Biochemist: The residue that catches my eye on this target, a cysteine proteinase inhibitor from the fern Adiantum capillus-veneris, is a tryptophan with its broad indole ring. Here are the sequences.

Target: MDFGAARPWCLVLLIGMALFMQTMAQTGVKEKISNAQNSAQLQDLASFAVKQYNSKQGFQLQFVRLVSAEQQVVSGLMYYLVIEASSKGKSNYYEAKVLVQAWRNIKSLESFKQMKKSGSTDVETNV

Starting binder, a 64-residue minibinder: MEAVIKVLKLMYETSDLKKIEDFIIKEMQKIEKNIDLNDEETRREFTILLPLLAAVMIQIIAQN

Backbone model:
């Protein structure tokens, strides 16, 4: 039996991946994104997250680079970004959650916080 | 299921992941416009297309 110009390996891989991602969407599993730091699309999301944080909180962080990213299927695509950004000449790492709904042309900063490298020895006052 | 079948046919015909990504987004835009029609099949198509889009996007990024 002769199948013409079919490309079954690409189709099988994409269908298999889609079925796997559909299962992971039901469990809410985060997926690491290989080569995330070189993606212009993810760098734009990271820059957006920094700009939105600055605008909402009155900070002046300067985006330095995207360190890593994870994707999660929810009611859209949630991106978990690890970002290097500088303030007052010092670089720190930040975790950002950005919800993307490309079919609505929506990007929404859901969370942005500084990563702690080690715990403080002093008790900090929460406001 | 018409949108899902169209996407699968495109994936069979091409390996251009960006073209596939753009097509999935377009089909989801069409579904979004009609979601208030109480069409259960349209809502099921949306829940199938979203994980597919996520998989295609991850593949595009991994190839860079």
């Amino acid at each position: 039996m002769d199948f013409g110009a079919a490309r079954p390996w690409c189709l099988v891989l994409l269908i298999g991946m889609a079925l796997f991602m559909q299962t992971m969407a039901q469990t809410g599993v985060k997926e690491k994104i290989s080569n995330a730091q070189n993606s212009a699309q993810l760098q734009d999301l990271a820059s957006f997250a920094v700009k939105q944080y600055n605008s909402k909180q009155g900070f002046q962080l300067q985006f330095v680079r995207l360190v890593s990213a994870e994707q999660q299927v929810v009611s859209g695509l949630m991106y978990y970004l690890v970002i290097e950004a500088s303030s007052k000449g010092k670089s720190n790492y930040y975790e950002a959650k950005v919800l993307v709904q490309a079919w609505r042309n929506i990007k929404s900063l859901e969370s942005f916080k500084q990563m702690k490298k080690s715990g403080s020895t002093d008790v900090e006052t929460n406001v | 299921m018409e949108a899902v079948i169209k996407v699968l046919k495109l994936m069979y015909e091409t390996s251009d992941l960006k073209k596939i990504e753009d097509f999935i987004i377009k089909e989801m835009q069409k579904i979004e416009k009609n979601i208030d029609l109480n069409d259960e099949e349209t809502r099921r198509e949306f829940t199938i297309l979203l994980p597919l889009l996520a998989a295609v996007m991850i593949q595009i990024i991994a190839q860079n």

Structural biologist: That tryptophan is the target's W103. The binder's second helix lies against it, while the third runs past the target's V73 and L77 toward I33 and L42. Every structure and binding effect we discuss is computed, and none is measured.

Biochemist: The starting binder is the current lead, and each mutant is compared with the lead of the moment. What does L8Y+Q59V do?

Structural biologist: The binder's L8 rests on the target's I15, and its Q59 on the target's M17. Predicted binding is essentially unchanged. Y8 only grazes I15, and V59 grazes L14 and M17, so these contacts seem to matter little. Neither swap is kept.

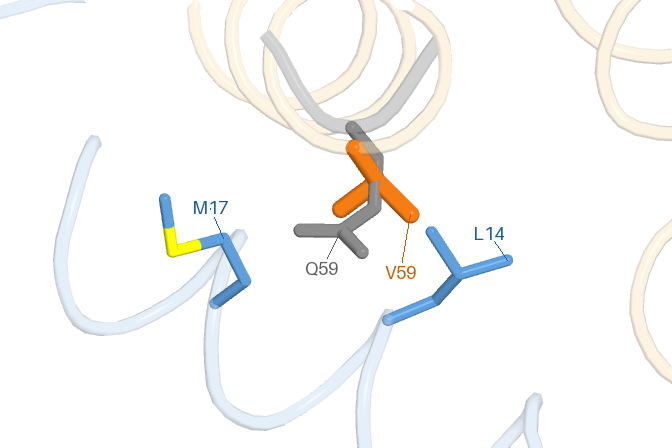
Q59V near the target's L14 and M17, with the old side chain gray, the new one orange and target residues blue. Here and below, any dashes link polar atoms that lie close in one sampled model; the discussion ignores those that don't recur across predictions.

Biochemist: What about E21D+M57I?

Structural biologist: The binder's E21 just brushes the target's Q41, and M57 lies against the target's L77. This mutant is expected to be a much weaker binder, and the prediction cannot place it reliably. A branched isoleucine may fit poorly where flexible methionine sits, but either swap could be responsible.

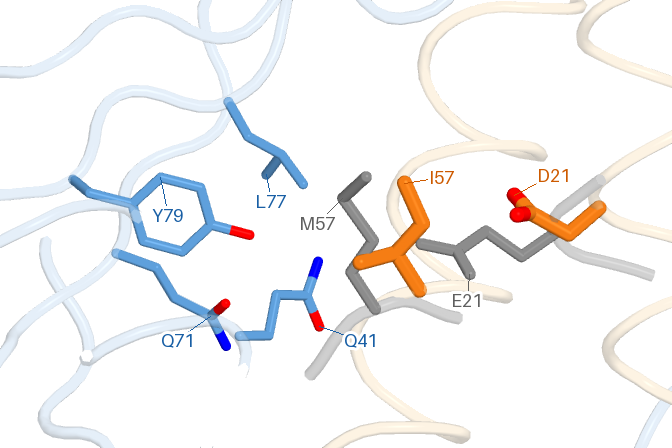
E21D+M57I with the target's Q41, Q71, L77 and Y79.

Biochemist: And M57L+N64Q?

Structural biologist: Besides M57 on the target's L77, this alters the binder's N64, which makes a backbone hydrogen bond to the target's N35. Predicted binding is far weaker, again with no dependable placement. Both mutants that lose M57 fare badly, which casts suspicion on that change without isolating it.

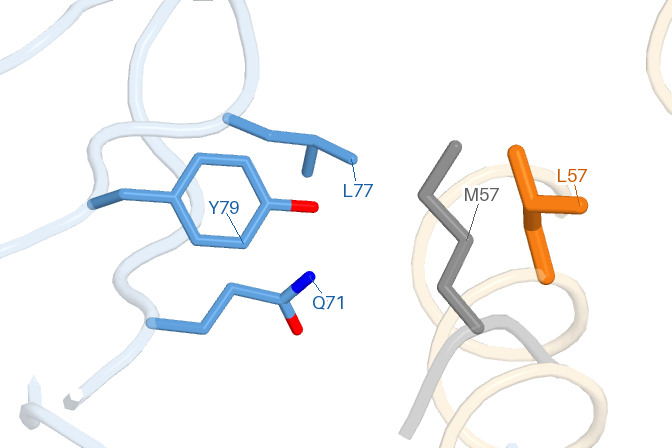
M57L, laid onto the earlier design's pose, with the target's Q71, L77 and Y79.

Biochemist: How does F46Y+I58T fare?

Structural biologist: The binder's F46 leans on the target's W103, and I58 touches the target's M21, E31 and Q71. The pair is predicted to be deleterious, and where it sits is uncertain. Each swap brings a hydroxyl into a contact made by a nonpolar side chain, which might be costly.

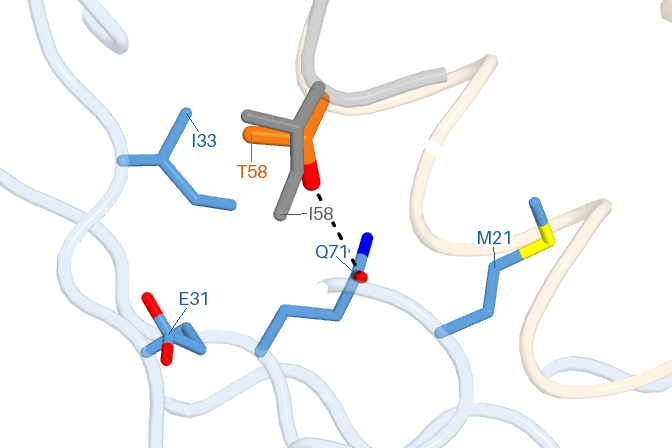
I58T with the target's M21, E31, I33 and Q71.

Biochemist: What happens with L50I alone?

Structural biologist: The binder's L50 nestles among the target's V73, G76, L77 and W103. The swap is predicted to be about neutral. I50 keeps only G76 and W103, while the binder's I58 picks up the target's M17. A similarly sized aliphatic residue seems tolerable, but the lead keeps leucine.

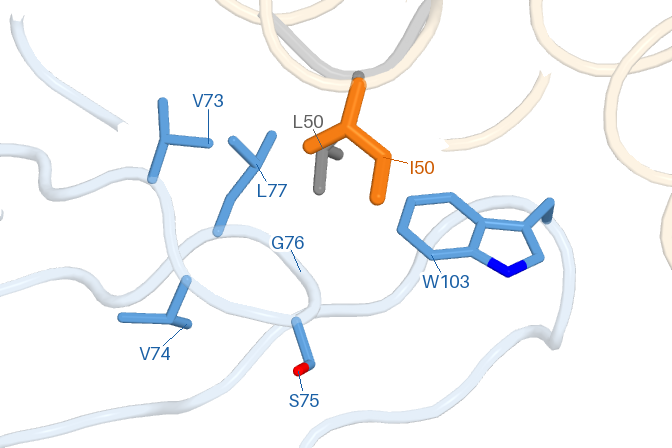
L50I with the target's V73, G76, L77 and W103.

Biochemist: And I61K?

Structural biologist: The binder's I61 sits against the target's I33, S39 and L42. Lysine is predicted to diminish binding sharply, and no trustworthy arrangement emerges. That patch is largely hydrophobic, so the likely cost is burying a charge with nothing to pair with.

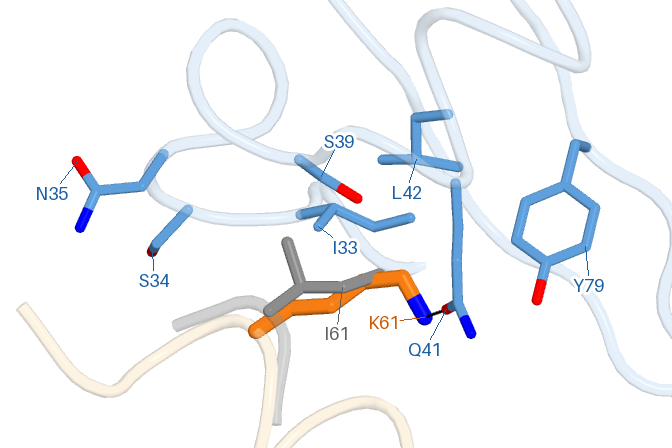
I61K with the target's I33, S39 and L42.

Biochemist: What does E21L do by itself?

Structural biologist: The binder's E21 has only its glancing contact with the target's Q41. Predicted binding is reduced, and the binder's position becomes doubtful. So faint a contact doesn't explain the loss.

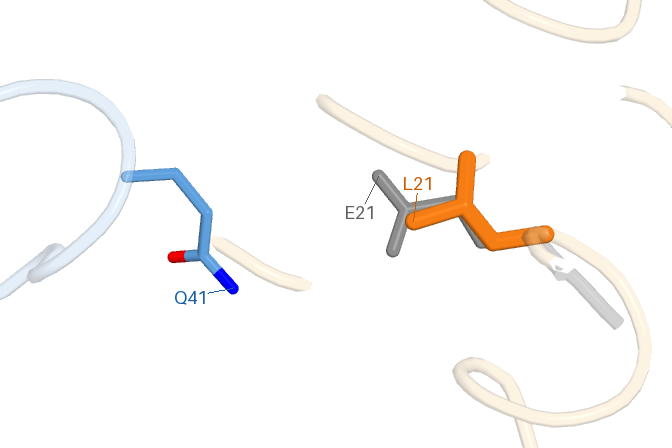
E21L beside the target's Q41.

Biochemist: How about S15D+L50Y?

Structural biologist: The binder's S15 skims the target's C10, and L50 occupies the spot by the target's V73, G76, L77 and W103. This mutant is expected to be a weaker binder, with no reliable fit. Tyrosine may be too bulky for a place that accepts leucine or isoleucine, though S15D could contribute.

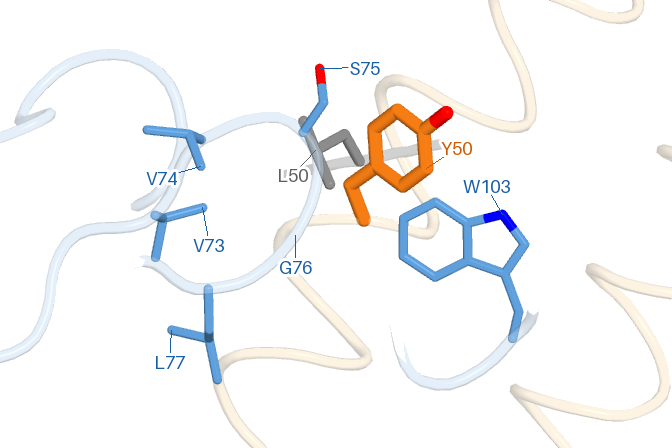
L50Y with the target's V73, G76, L77 and W103.

Biochemist: What comes of V7T+I58R?

Structural biologist: The binder's V7 makes no lasting contact, and I58 meets the target's M21, E31 and Q71. Predicted binding is much stronger, and this becomes the current lead. R58 lies along the target's E31, I33 and Q71 and hydrogen-bonds to Q71, while T7 stays off the interface. The binder shifts: its A54 gains the target's L77, its Y12 trades the target's L11 for W9, and its M11 and L17 leave the target's L14.

Arginine offers a long stalk for packing and a polar tip for bonding, a reach that the earlier threonine lacks. That plausibly suits this mixed surface, although T7 cannot be ruled out.

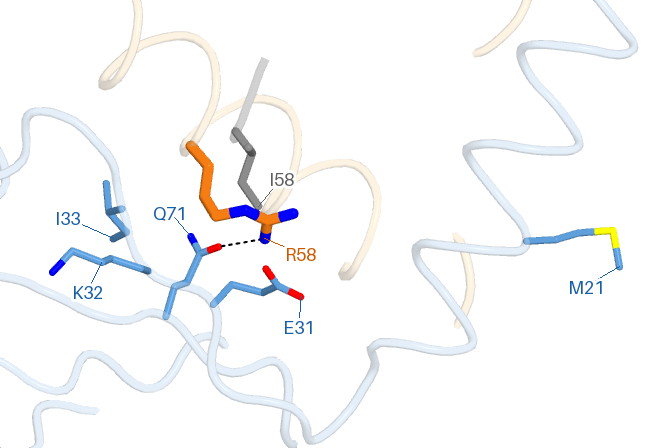
I58R with the target's M21, E31, I33 and Q71.

Biochemist: Building on that, what does P51H do?

Structural biologist: In the current lead, the binder's P51 touches the target's T23 and M24. Histidine is predicted to boost binding, and it is carried forward. H51 meets the target's T27 and V73 as the binder moves again. The binder's Q29 gains a hydrogen bond to the backbone of the target's W103, and its M11 reaches the target's L13, while the Y12 and M57 contacts with W9 and L77 go. Histidine's longer reach may help, as may removing a proline from a helix.

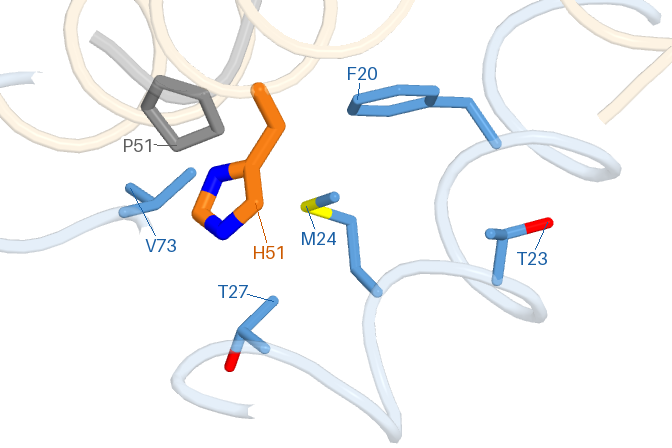
P51H with the target's T23, M24, T27 and V73.

Biochemist: And E45A+N64L?

Structural biologist: The binder's E45 forms a salt bridge with the target's R7, and N64 has its backbone hydrogen bond to the target's N35. Predicted binding is greatly reduced. A45 loses touch, L64 lies against the target's N38 and S39, and the shifted binder's M11 leaves the target's L13. Trading two polar links for a leucine on a polar surface may be the cost, but the swaps can't be separated.

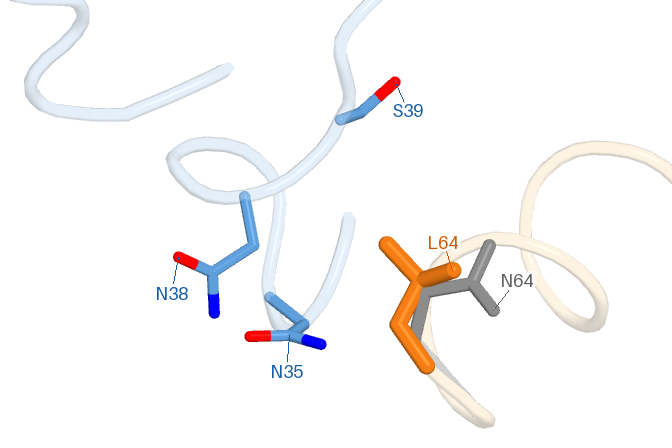
N64L, with the old binder laid onto the new pose, near the target's N35, N38 and S39.

Biochemist: What about A54V?

Structural biologist: The binder's A54 sits against the target's L77. This mutant is expected to be a far weaker binder. V54 touches the target's V73 as well as L77, and the binder is displaced. Its T7 gains the target's I15, M57 regains L77, and R58 exchanges packing against E31 for a salt bridge. However, the binder's L50 loses L77 and its M11 loses L13. I infer that valine's two extra methyl groups crowd a close fit, and the new contacts don't compensate.

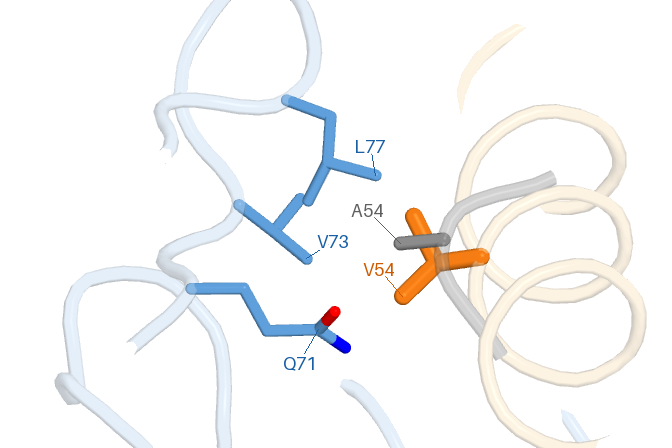
A54V with the target's Q71, V73 and L77.

Biochemist: How does L8K+L53Y turn out?

Structural biologist: The binder's L8 is by now off the interface, and L53 only grazes the target's L77. The pair is predicted to be beneficial and joins the lead. K8 makes no persistent contact, while Y53 spans the target's L77 and A102. The binder resettles, its M11, R58 and I61 losing the target's L13, I33 and S39, respectively. The larger ring probably fills space that leucine leaves open, though its effect isn't isolated.

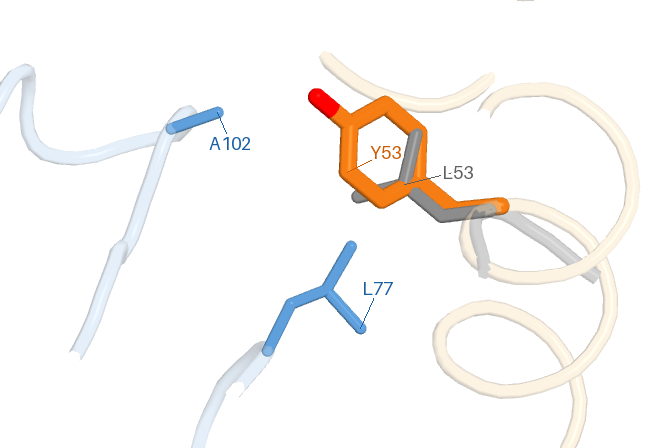
L53Y, with the old binder laid onto the new pose, beside the target's L77 and A102.

Biochemist: What of E21S+I35Q+T47S+A55Q?

Structural biologist: Of these binder residues, only T47 reaches the target, brushing A25 and Q26. Predicted binding is improved, and all four swaps are kept. S47 brushes the target's M24 and Q26, and the other three stay clear. The binder's H51 gains a hydrogen bond to the backbone of Q26, while its L50 loses the target's W103. That bond may help, but the contacts don't reveal which swap matters.

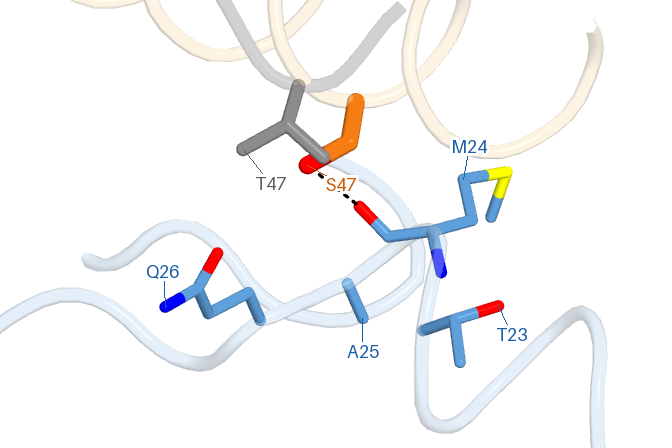
T47S with the target's M24, A25 and Q26.

Biochemist: And R43D+F46M?

Structural biologist: The binder's R43 lies on the target's F20, and F46 bridges the target's M24 and W103. Predicted binding is weaker. D43 no longer reaches the target, and M46 keeps only W103. The binder's L50 regains W103, but its A62 and N64 come off the target's S34 and S39. A short aspartate and the loss of a ring probably leave less surface covered, and either could be to blame.

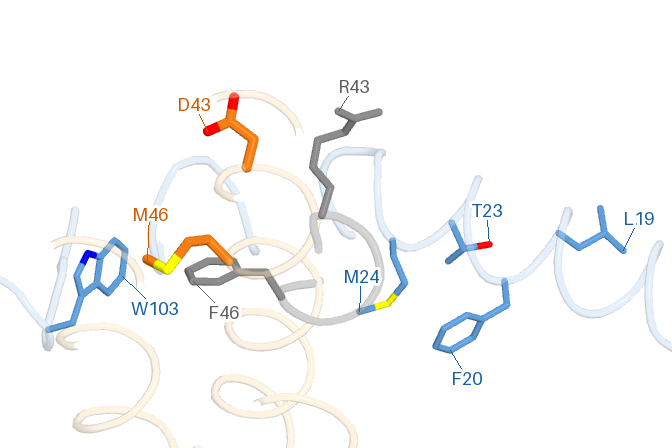
R43D+F46M with the target's F20, M24 and W103.

Biochemist: What does L37E do?

Structural biologist: The binder's L37 is in a loop with no regular contact with the target. Predicted binding is practically unchanged. E37 makes none either, which probably explains the indifference, and the lead stays as it is.

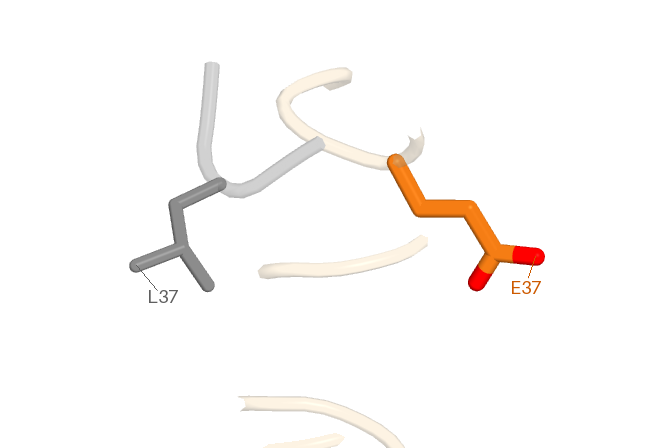
L37E, with the old binder laid onto the new pose and no target residue near enough to draw.

Biochemist: How about E13D+L37M+H51Y+A62K?

Structural biologist: The binder's E13 and L37 are off the interface. H51 touches the target's V73 and bonds to the backbone of Q26, while A62 rests on the target's S34 and makes a backbone hydrogen bond to N35. The combination is predicted to diminish binding. D13 and M37 stay clear, and Y51 touches T27 and V73 without the Q26 bond. K62 keeps S34, the N35 bond passes to the binder's I61, and N64 leaves the target's S39. Losing histidine's hydrogen bond is one plausible cause among four swaps.

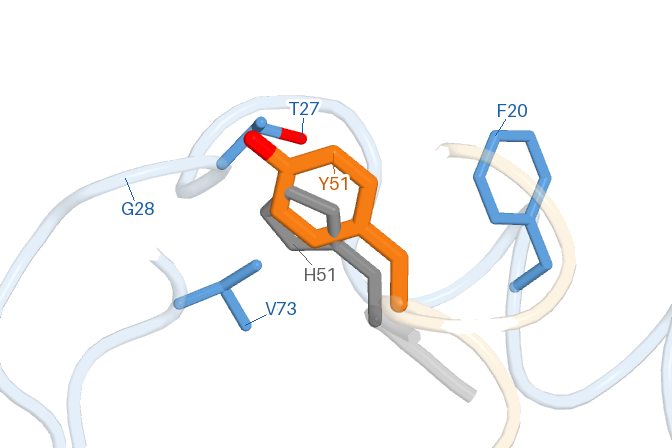
H51Y, with the old binder laid onto the new pose, near the target's F20, T27, G28 and V73.

Biochemist: Which design comes out best overall?

Structural biologist: The one carrying V7T+L8K+E21S+I35Q+T47S+P51H+L53Y+A55Q+I58R. It is expected to be a much stronger binder than the start, and its interface is predicted with confidence.

Final binder: MEAVIKTKKLMYETSDLKKISDFIIKEMQKIEKNQDLNDEETRREFSILLHLYAQVMRQIIAQN

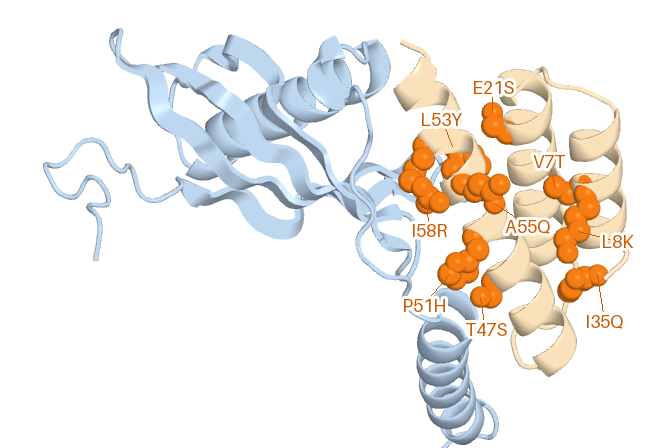
The whole final complex, with the target pale blue, the binder pale orange and side chains that differ from the start as orange spheres.

Biochemist: So what does this target want from a binder?

Structural biologist: The predictions favor surrounding the target's W103 with the binder's I25, M28, Q29 and F46, with Q29 and E32 hydrogen-bonding to it and E32 pairing with the target's R104. Around the target's V73 and L77, they favor graded sizes on the binder: a medium aliphatic residue at 50, a small alanine at 54 and, less certainly, a tyrosine at 53 reaching the target's A102.

Toward the polar edges they favor binder side chains that both pack and hydrogen-bond: histidine at 51 for the target's V73 and Q26, and arginine at 58 for E31 and Q71. The binder's position 61 should stay hydrophobic against the target's I33 and L42, with R43 covering the target's F20 and A62 and N64 lying along S34, N35 and S39.

The clearest things to avoid in the binder are lysine at 61, extra bulk at 54 and, for unclear reasons, leucine at 21. Tyrosine at 50 and replacements for F46, M57 or N64 also look unfavorable, though those appear only alongside other swaps.